# Fitting a minibinder to a metal-dependent transcriptional regulator

How do you grip a surface that mixes greasy side chains with tyrosines, exposed backbone and scattered charges? Burying hydrocarbon generally pays, but a polar group stripped of water needs a new partner. That is the problem posed by this metal-dependent transcriptional regulator from Bacillota.

Target sequence: MGKYTKAEEDYLEAIYMLGGADGGVQSVAVSVKLGVSKPAVNMATNDLAKKGLIEKQRYGDLTLTKEGRAVAEEVYARHTLLKQLLIYIGVSEETAENDCCKIEHTLSAETVEKLRGLKEKLGF

Starting binder: HEELIAQIIANQIRISVAQDVKEKLRKMREELKKKRGHHDDDDEEELEELRRAERQVEKAEQAARRRLRRARRELRRRRAA

Backbone model:
Amino acid sequence: MGKYTKAEEDYLEAIYMLGGADGGVQSVAVSVKLGVSKPAVNMATNDLAKKGLIEKQRYGDLTLTKEGRAVAEEVYARHTLLKQLLIYIGVSEETAENDCCKIEHTLSAETVEKLRGLKEKLGF
Amino acid sequence: HEELIAQIIANQIRISVAQDVKEKLRKMREELKKKRGHHDDDDEEELEELRRAERQVEKAEQAARRRLRRARRELRRRRAA
């Protein structure tokens, strides 16, 4: 819960979104998704592997460990929550996606939980 | 209902990301194929890496599409009941 950096959370989320919880994902796809160099992906994924959050498989496939999946799922749930709230108040889909990507790592756990409660109260 | 709506949005995002990544990977592969000069082992390995990445992203997209269809059917079923 804020235990990992914004960059670490971005990598785990990207790996998760691109299939790293199932069949795996190549580092080049992560590089493309995040707009960073392959050497940067390699450095970041080596660090994540040392932390037990991903595994580097044969042919450069990246897979999430059980612990890495849990972190990625929490990050992605935050992404989805924020996007739902922005769309609810009338923000366009494209703007909501851009804005939630910018803010999802900066909010405190308290704020995220209060926003989750607000969504539940509104029922939509 | 809210869980199903969240699933729909989550999978819509995954599909959009997958489509964007696939297109970029396809362009990278085409650019590599158009290069003049030496076709050495490194070029062939890079092409295979890109092909593998495209296949994996395609599989991820199709899985998200299946989840989206299931969530939409279930939401419609519950609203009709």
């Amino acid at each position: 819960m804020g235990k990992y950096t914004k960059a670490e959370e971005d990598y785990l989320e990207a790996i998760y979104m691109l299939g790293g919880a199932d069949g795996g994902v190549q580092s080049v796809a992560v590089s493309v998704k995040l707009g960073v160099s392959k050497p940067a992906v390699n450095m970041a994924t080596n660090d994540l592997a040392k932390k037990g959050l991903i595994e580097k498989q044969r042919y450069g496939d990246l897979t999430l460990t059980k612990e890495g999946r849990a972190v990625a799922e929490e990050v992605y749930a935050r992404h989805t929550l924020l996007k739902q709230l922005l769309i609810y108040i009338g923000v366009s889909e494209e703007t909501a996606e851009n804005d939630c990507c910018k803010i999802e790592h900066t909010l405190s756990a308290e704020t995220v939980e209060k926003l989750r409660g607000l969504k539940e109260k509104l029922g939509f | 209902h809210e869980e199903l709506i969240a699933q729909i949005i989550a999978n819509q995002i995954r599909i959009s990301v997958a489509q964007d990544v696939k297109e970029k990977l396809r362009k990278m592969r085409e650019e590599l194929k158009k290069k003049r000069g030496h076709h050495d082992d490194d070029d062939e390995e890079e092409l295979e890496e890109l092909r593998r990445a495209e296949r994996q992203v395609e599989k991820a997209e199709q899985a998200a599409r299946r989840r989206l269809r299931r969530a939409r059917r279930e939401l419609r079923r519950r609203r009709a009941a």

The 81-residue binder lays two helices against the target. Each design makes two swaps in the running best, initially the starting binder. Every structure and outcome here is computed, and none is measured.

## 1. I13H and V21E

Should this pair be considered a predicted gain-of-binding variant?

Result: No, predicted binding falls sharply, and no reliable pose emerges. Both swaps are in helix 1, where Ile13 rested on the target's Tyr76, His79 and Lys83, and Val21 on its Leu18, Ala29, Val32 and Lys33. Burying glutamate in that largely greasy patch is probably costly, though the histidine may share the blame.

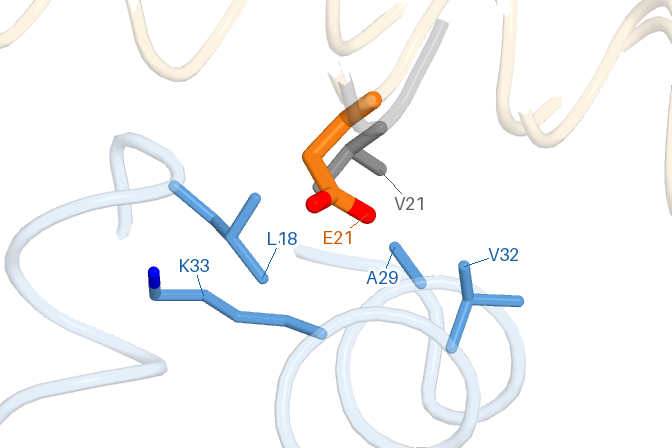
V21E beside the target's Leu18, Ala29, Val32 and Lys33, with the old side chain gray, the new one orange and target residues blue. Only one of the repeated predictions is pictured each time, with dashes for its possible hydrogen bonds; the text goes by what most predictions agree on, which may be fewer bonds.

## 2. E49S and A53Y

Are these swaps expected to enhance or reduce affinity?

Result: They are expected to reduce it greatly, and the model cannot place the binder with confidence. In helix 2, Glu49 formed a salt bridge with the target's Lys38, and Ala53 sat against its Gln26. Tyrosine may be too big for alanine's space, but neither swap is isolated.

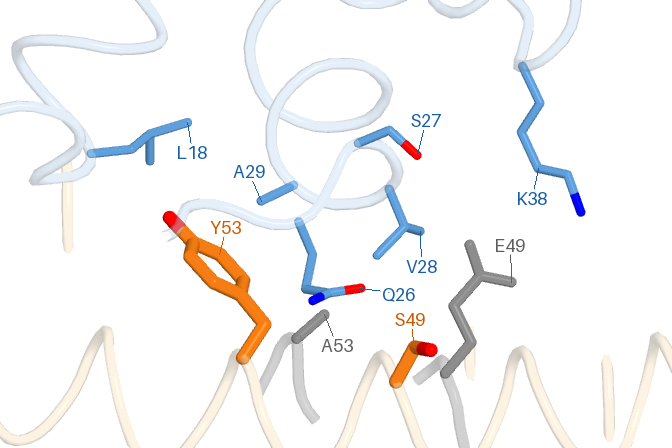
A53Y and E49S near the target's Gln26, Val28 and Lys38.

## 3. I5F and Q12R

Do these swaps improve modelled complementarity with the target?

Result: Yes, predicted binding improves, making this the running best. In helix 1, Gln12 had no lasting partner, whereas arginine forms a salt bridge with the target's Glu93. Phe5 only grazes the target's Gln84, as isoleucine did, and its Phe124. The new charge pair is the likelier contributor.

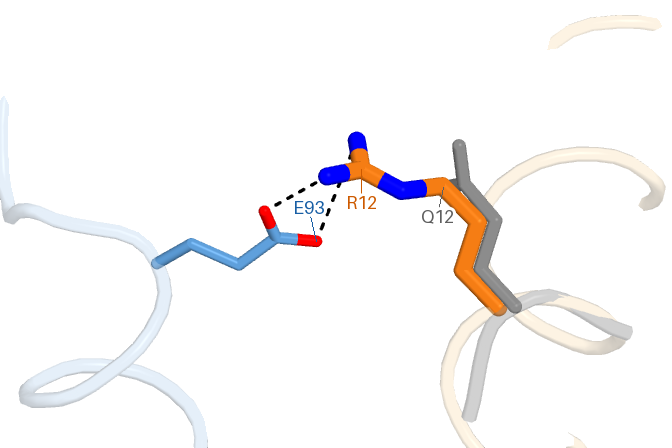
Q12R and the target's Glu93.

## 4. A6Y and R14Y

Is this pair predicted to gain binding?

Result: No, it suffers a large predicted loss. In helix 1, Tyr6 leans on the target's Thr80, which alanine only brushed. Tyr14 hydrogen-bonds to the target's Tyr16 and retains arginine's packing. However, the binder's Val57 and Ala60 leave the target's Leu18, suggesting that the added rings shift the fit.

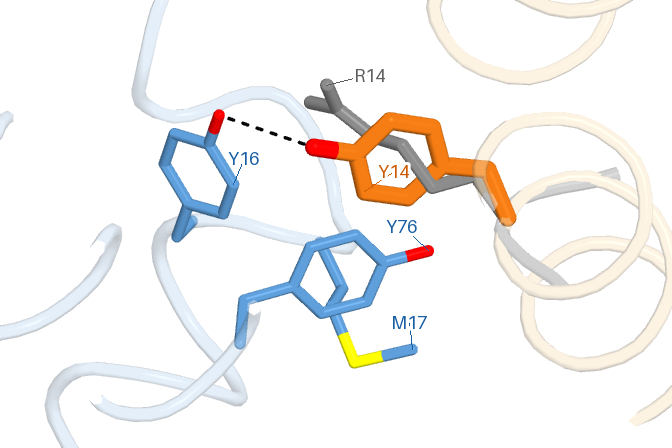
R14Y among the target's Tyr16, Met17 and Tyr76.

## 5. E2K and A6L

Should we expect higher or lower affinity from these swaps?

Result: Expect lower affinity. At the tip of helix 1, lysine removes a like-charge pairing with the target's Glu120 but gives up glutamate's packing on its Gly123 and Phe124. Leu6 reaches the target's Lys119, while the binder's Ile13 loses the target's His79. Lost packing may outweigh the better charge match.

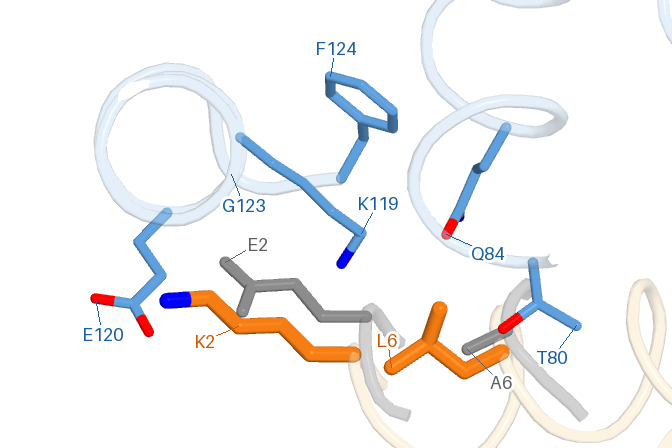
E2K and A6L near the target's Thr80, Gln84, Lys119, Glu120 and Phe124.

## 6. V21T and E49A

Does this pair improve the predicted fit?

Result: No, predicted binding is about unchanged. Threonine, shaped like valine, keeps the target's Leu18 and Ala29 but loses its Val32 and Lys33. Ala49 forfeits the salt bridge to the target's Lys38. That bridge looks dispensable, which points toward A53Y as the trouble in design 2.

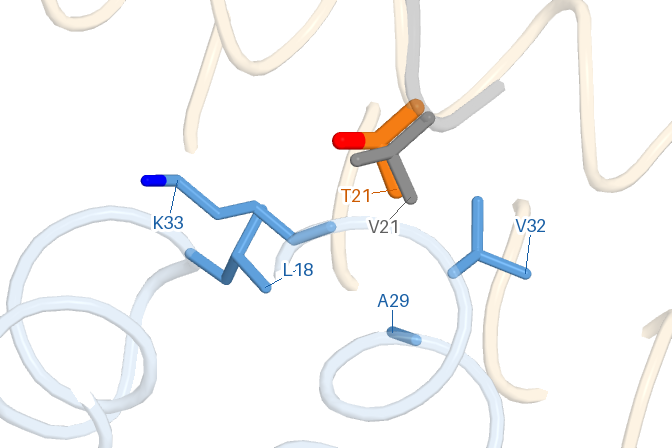
V21T with the target's Leu18, Ala29, Val32 and Lys33.

## 7. E2I and A60F

Do the predictions make this a gain-of-binding variant?

Result: No, predicted binding drops steeply. Ile2 has no stable contact where glutamate met the target's Gly123 and Phe124. In helix 2, Ala60 rested on the target's Leu18, and phenylalanine also reaches its Met17 and Gly19. The binder's Ile13, Gln56 and Val57 all lose packing, so the ring may act as a wedge.

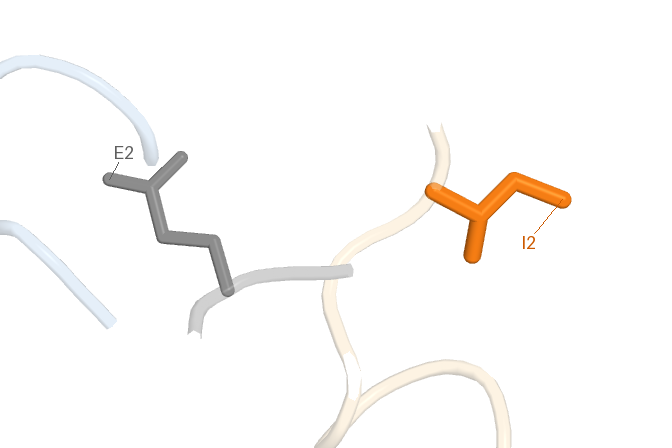
E2I, with the old binder laid onto the new pose and no target residue near enough to draw.

## 8. A6Q and Q56H

Is this pair expected to be affinity-enhancing or affinity-reducing?

Result: It is expected to be neither. Gln6 gains a hydrogen bond to the target's Thr80. In helix 2, His56 makes only glancing contacts where glutamine packed on the target's Val25 and bonded to its Asp61 and Gln26 backbone. Gain and loss may cancel.

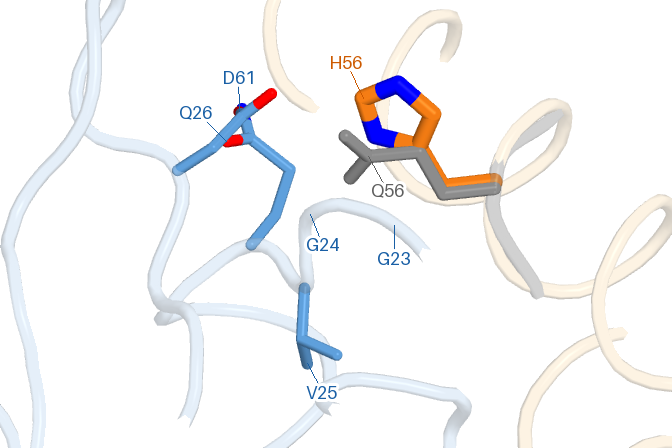
Q56H near the target's Gly24, Val25, Gln26 and Asp61.

## 9. E49V and Q56N

Is complementarity predicted to improve with these swaps?

Result: No, modelled binding holds steady. Val49 cannot pair with the target's Lys38, again at no evident cost. The shorter Asn56 lets go of the target's Asp61 but hydrogen-bonds to its Gln26 and Gly24 backbone. This loop seems to offer a polar side chain several options.

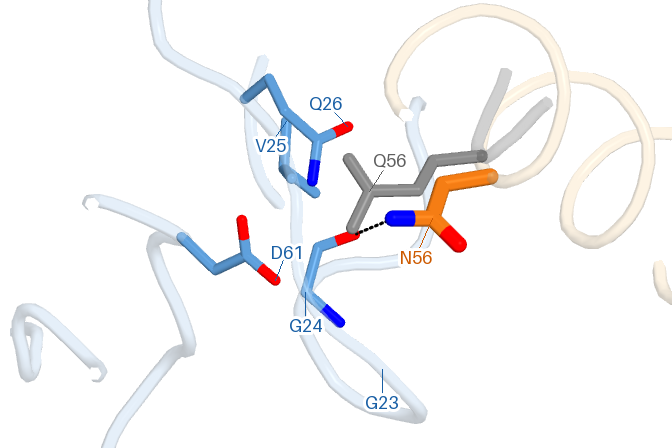
Q56N beside the target's Gly24, Val25, Gln26 and Asp61.

## 10. E2N and A53R

Should these swaps count as a predicted gain in binding?

Result: No, the predicted loss is severe, with no trustworthy pose. Glu2 lay against the target's Gly123 and Phe124, and Ala53 against its Gln26. Both large replacements for Ala53 accompany a collapse, which suggests crowding, although Asn2 may contribute.

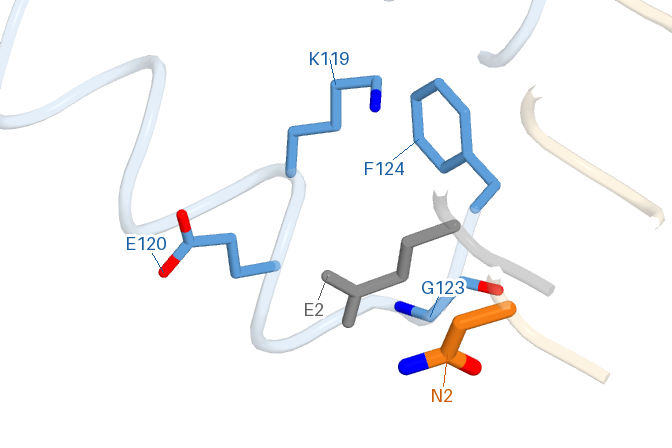
E2N near the target's Lys119, Glu120, Gly123 and Phe124.

## 11. A6S and I13N

Is affinity expected to rise or fall with this pair?

Result: It is expected to rise, and this becomes the running best. Ser6 hydrogen-bonds to the target's Gln84, which alanine only skimmed. Asn13 replaces isoleucine's packing with hydrogen bonds to the target's Tyr76 and His79. Compact polar groups seem to suit these polar partners, though the credit cannot be divided.

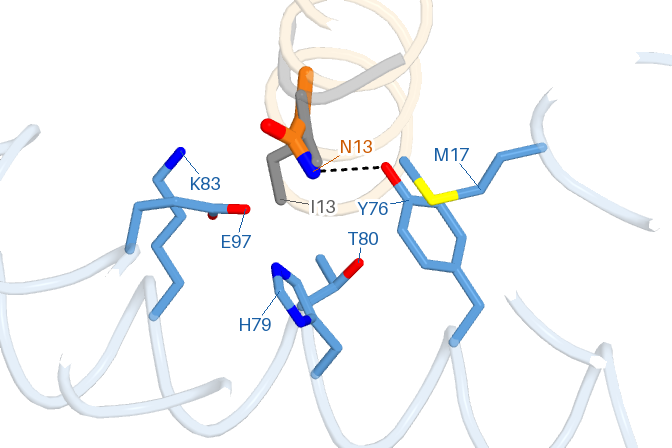
I13N among the target's Tyr76, His79 and Lys83.

## 12. S6K and R67K

Do these swaps improve the modelled interface?

Result: No, predicted binding stays level. Lys6 loses serine's bond to the target's Gln84. In helix 2, Lys67 only brushes the target's Asp22, with which arginine formed a salt bridge. Neither link appears essential, hinting that Asn13 mattered more in design 11.

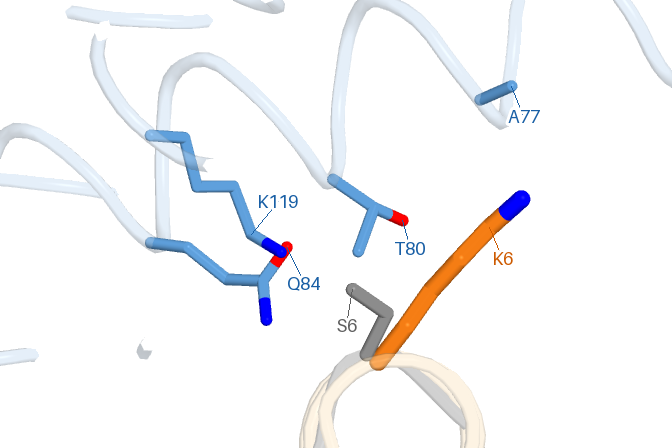
S6K near the target's Ala77, Thr80, Gln84 and Lys119.

## 13. Q56A and A60R

Is this a gain-of-binding variant in the predictions?

Result: No, predicted binding is far weaker. Ala56 abandons glutamine's contacts with the target's Val25, Gln26 and Asp61. Arg60, much longer than alanine, bonds to the target's backbone at Leu18 and Gly24, but the binder's Asn13 loses the target's His79. Bulk at binder position 60 is again suspect, as are the missing glutamine bonds.

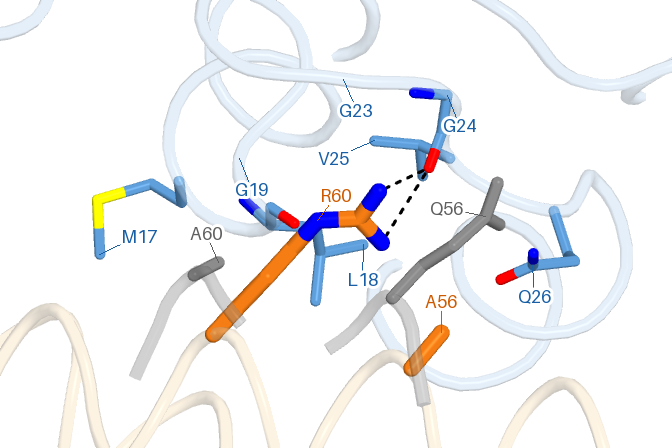
A60R and Q56A beside the target's Leu18, Gly19, Gly24, Val25 and Gln26.

## 14. F5Y and M28Q

Are these swaps expected to strengthen or weaken binding?

Result: They are expected to do neither. In helix 1, Tyr5 grazes the target's Gln84, and Gln28 its Val28 and Val32, much as their predecessors did. Such peripheral positions probably accept extra polarity because they bury little.

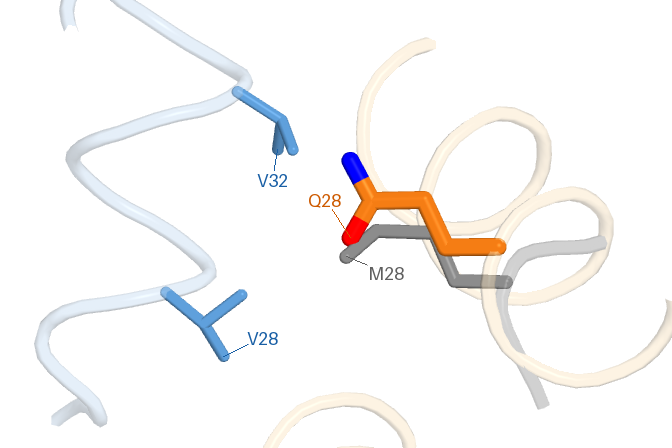
M28Q near the target's Val28 and Val32.

## 15. E2Q and N13F

Does this pair improve predicted complementarity?

Result: No, predicted binding worsens. Gln2 keeps glutamate's contact with the target's Phe124 and adds a backbone hydrogen bond there. Phe13 presses on the target's Met17, Tyr76, His79 and Glu97 but cannot make asparagine's hydrogen bonds, the likelier source of the loss.

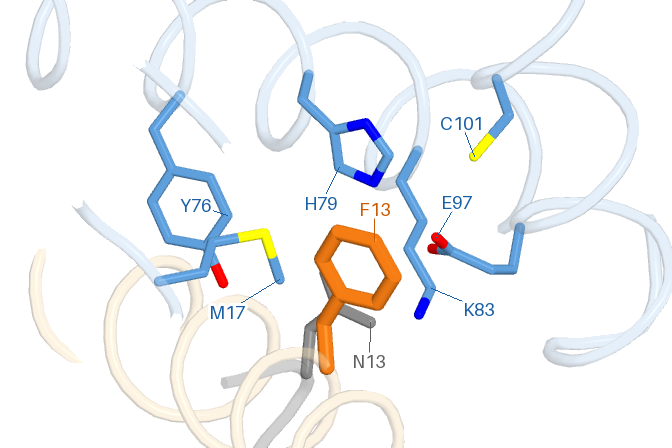
N13F among the target's Met17, Tyr76, His79 and Glu97.

## 16. I9L and E49F

Should this pair be considered a predicted gain of binding?

Result: No, it is neutral in the model. In helix 1, Leu9 keeps the target's Gln84 and trades its Thr80 for Lys83, apparently an even exchange. Phe49 drops the salt bridge to the target's Lys38 and makes only light contacts.

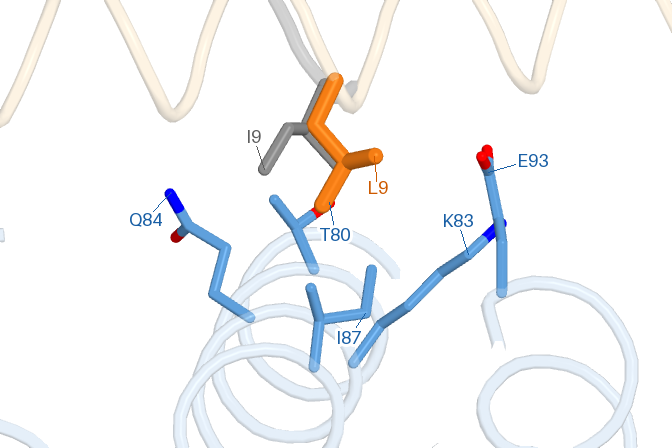
I9L near the target's Thr80, Lys83 and Gln84.

## 17. K24H and A60T

Are these swaps expected to raise or lower affinity?

Result: Neither is expected. In helix 1, His24 rests on the target's Val32 as lysine did. Thr60 keeps alanine's contact with the target's Leu18 and bonds to its backbone, though a few contacts lapse elsewhere. A modest increase in size seems to fit here.

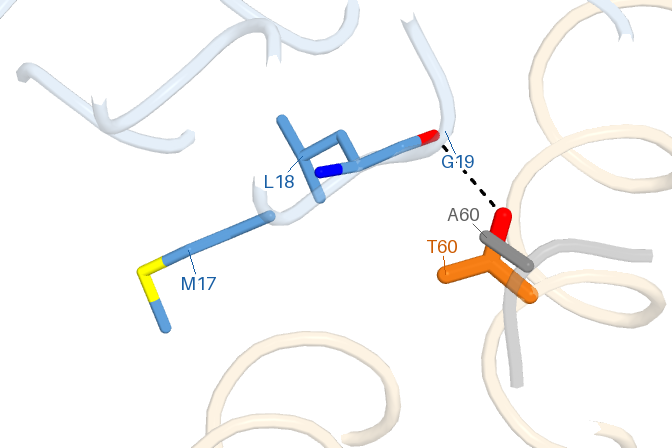
A60T beside the target's Met17, Leu18 and Gly19.

## 18. V17H and K24F

Does the modelled fit improve with this pair?

Result: No, predicted binding worsens drastically, leaving the pose uncertain. In helix 1, Val17 nestled against the target's Met17 and Lys33, and Lys24 against its Val32. Since binder position 24 has already accepted a ring, the larger, more polar His17 is the stronger suspect.

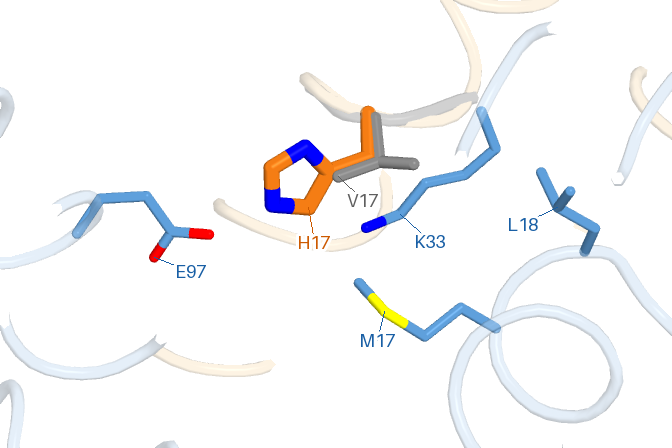
V17H near the target's Met17, Leu18, Lys33 and Glu97, with the variant laid onto the earlier design's pose.

## 19. E2H and R14M

Is this pair a predicted gain-of-binding variant?

Result: Yes, it gains predicted binding and becomes the running best. His2 lies against the target's Gly123 as well as Phe124. Met14 gives up arginine's bond to the target's Tyr16 backbone but keeps the packing on its Tyr16, Met17 and Tyr76. A flexible, uncharged chain may suit that aromatic patch, though either swap could drive the gain.

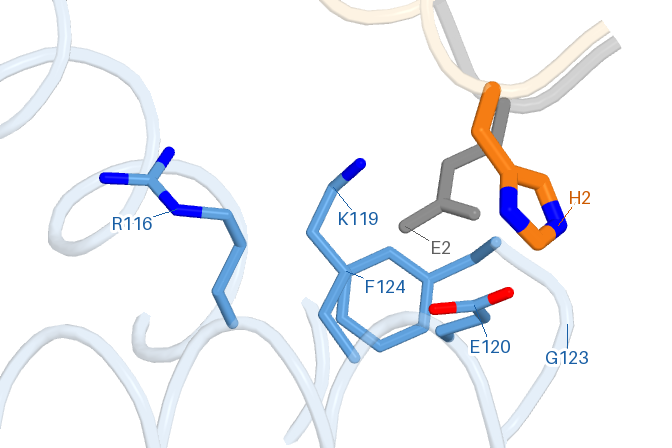
E2H near the target's Lys119, Glu120, Gly123 and Phe124.

## What this target wants

Design 19 is the overall best, carrying E2H, I5F, A6S, Q12R, I13N and R14M. Its interface is modelled with confidence, and its predicted binding far exceeds the starting binder's.

Final binder: HHELFSQIIANRNMISVAQDVKEKLRKMREELKKKRGHHDDDDEEELEELRRAERQVEKAEQAARRRLRRARRELRRRRAA

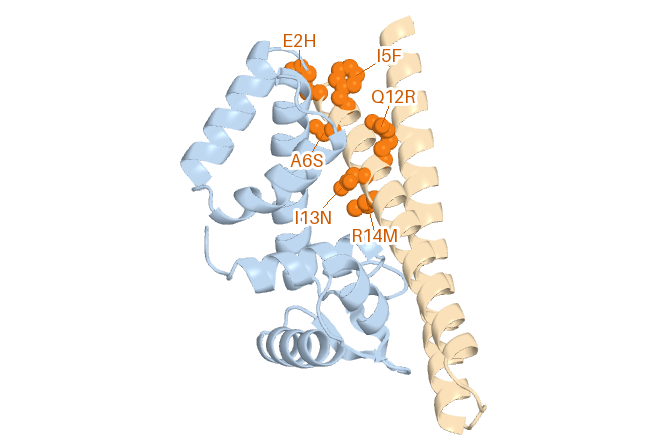
The final complex, with the target pale blue, the binder pale orange and side chains that differ from the start as orange spheres.

Because swaps came in pairs, single-position preferences are inferences. On binder helix 1, the predictions favor Asn13 bonding to the target's Tyr76, His79 and Lys83, Arg12 pairing with its Glu93, and Met14 against its Tyr16, Met17 and Tyr76. The binder's His2 and Ser6 accompany gains, while its Ile9, Val17 and Val21 supply compact, greasy packing.

On binder helix 2, they favor small residues at 53 and 60, facing the target's Gln26 and Leu18, and a polar side chain at 56. The binder's salt bridges from positions 49 and 67 look optional.

The predictions argue against a charge at binder position 21, rings at 13 or 17, tyrosines at 6 and 14 together, and bulk at 53 or 60. They favor side chains that fit the available space and give polar target groups a partner.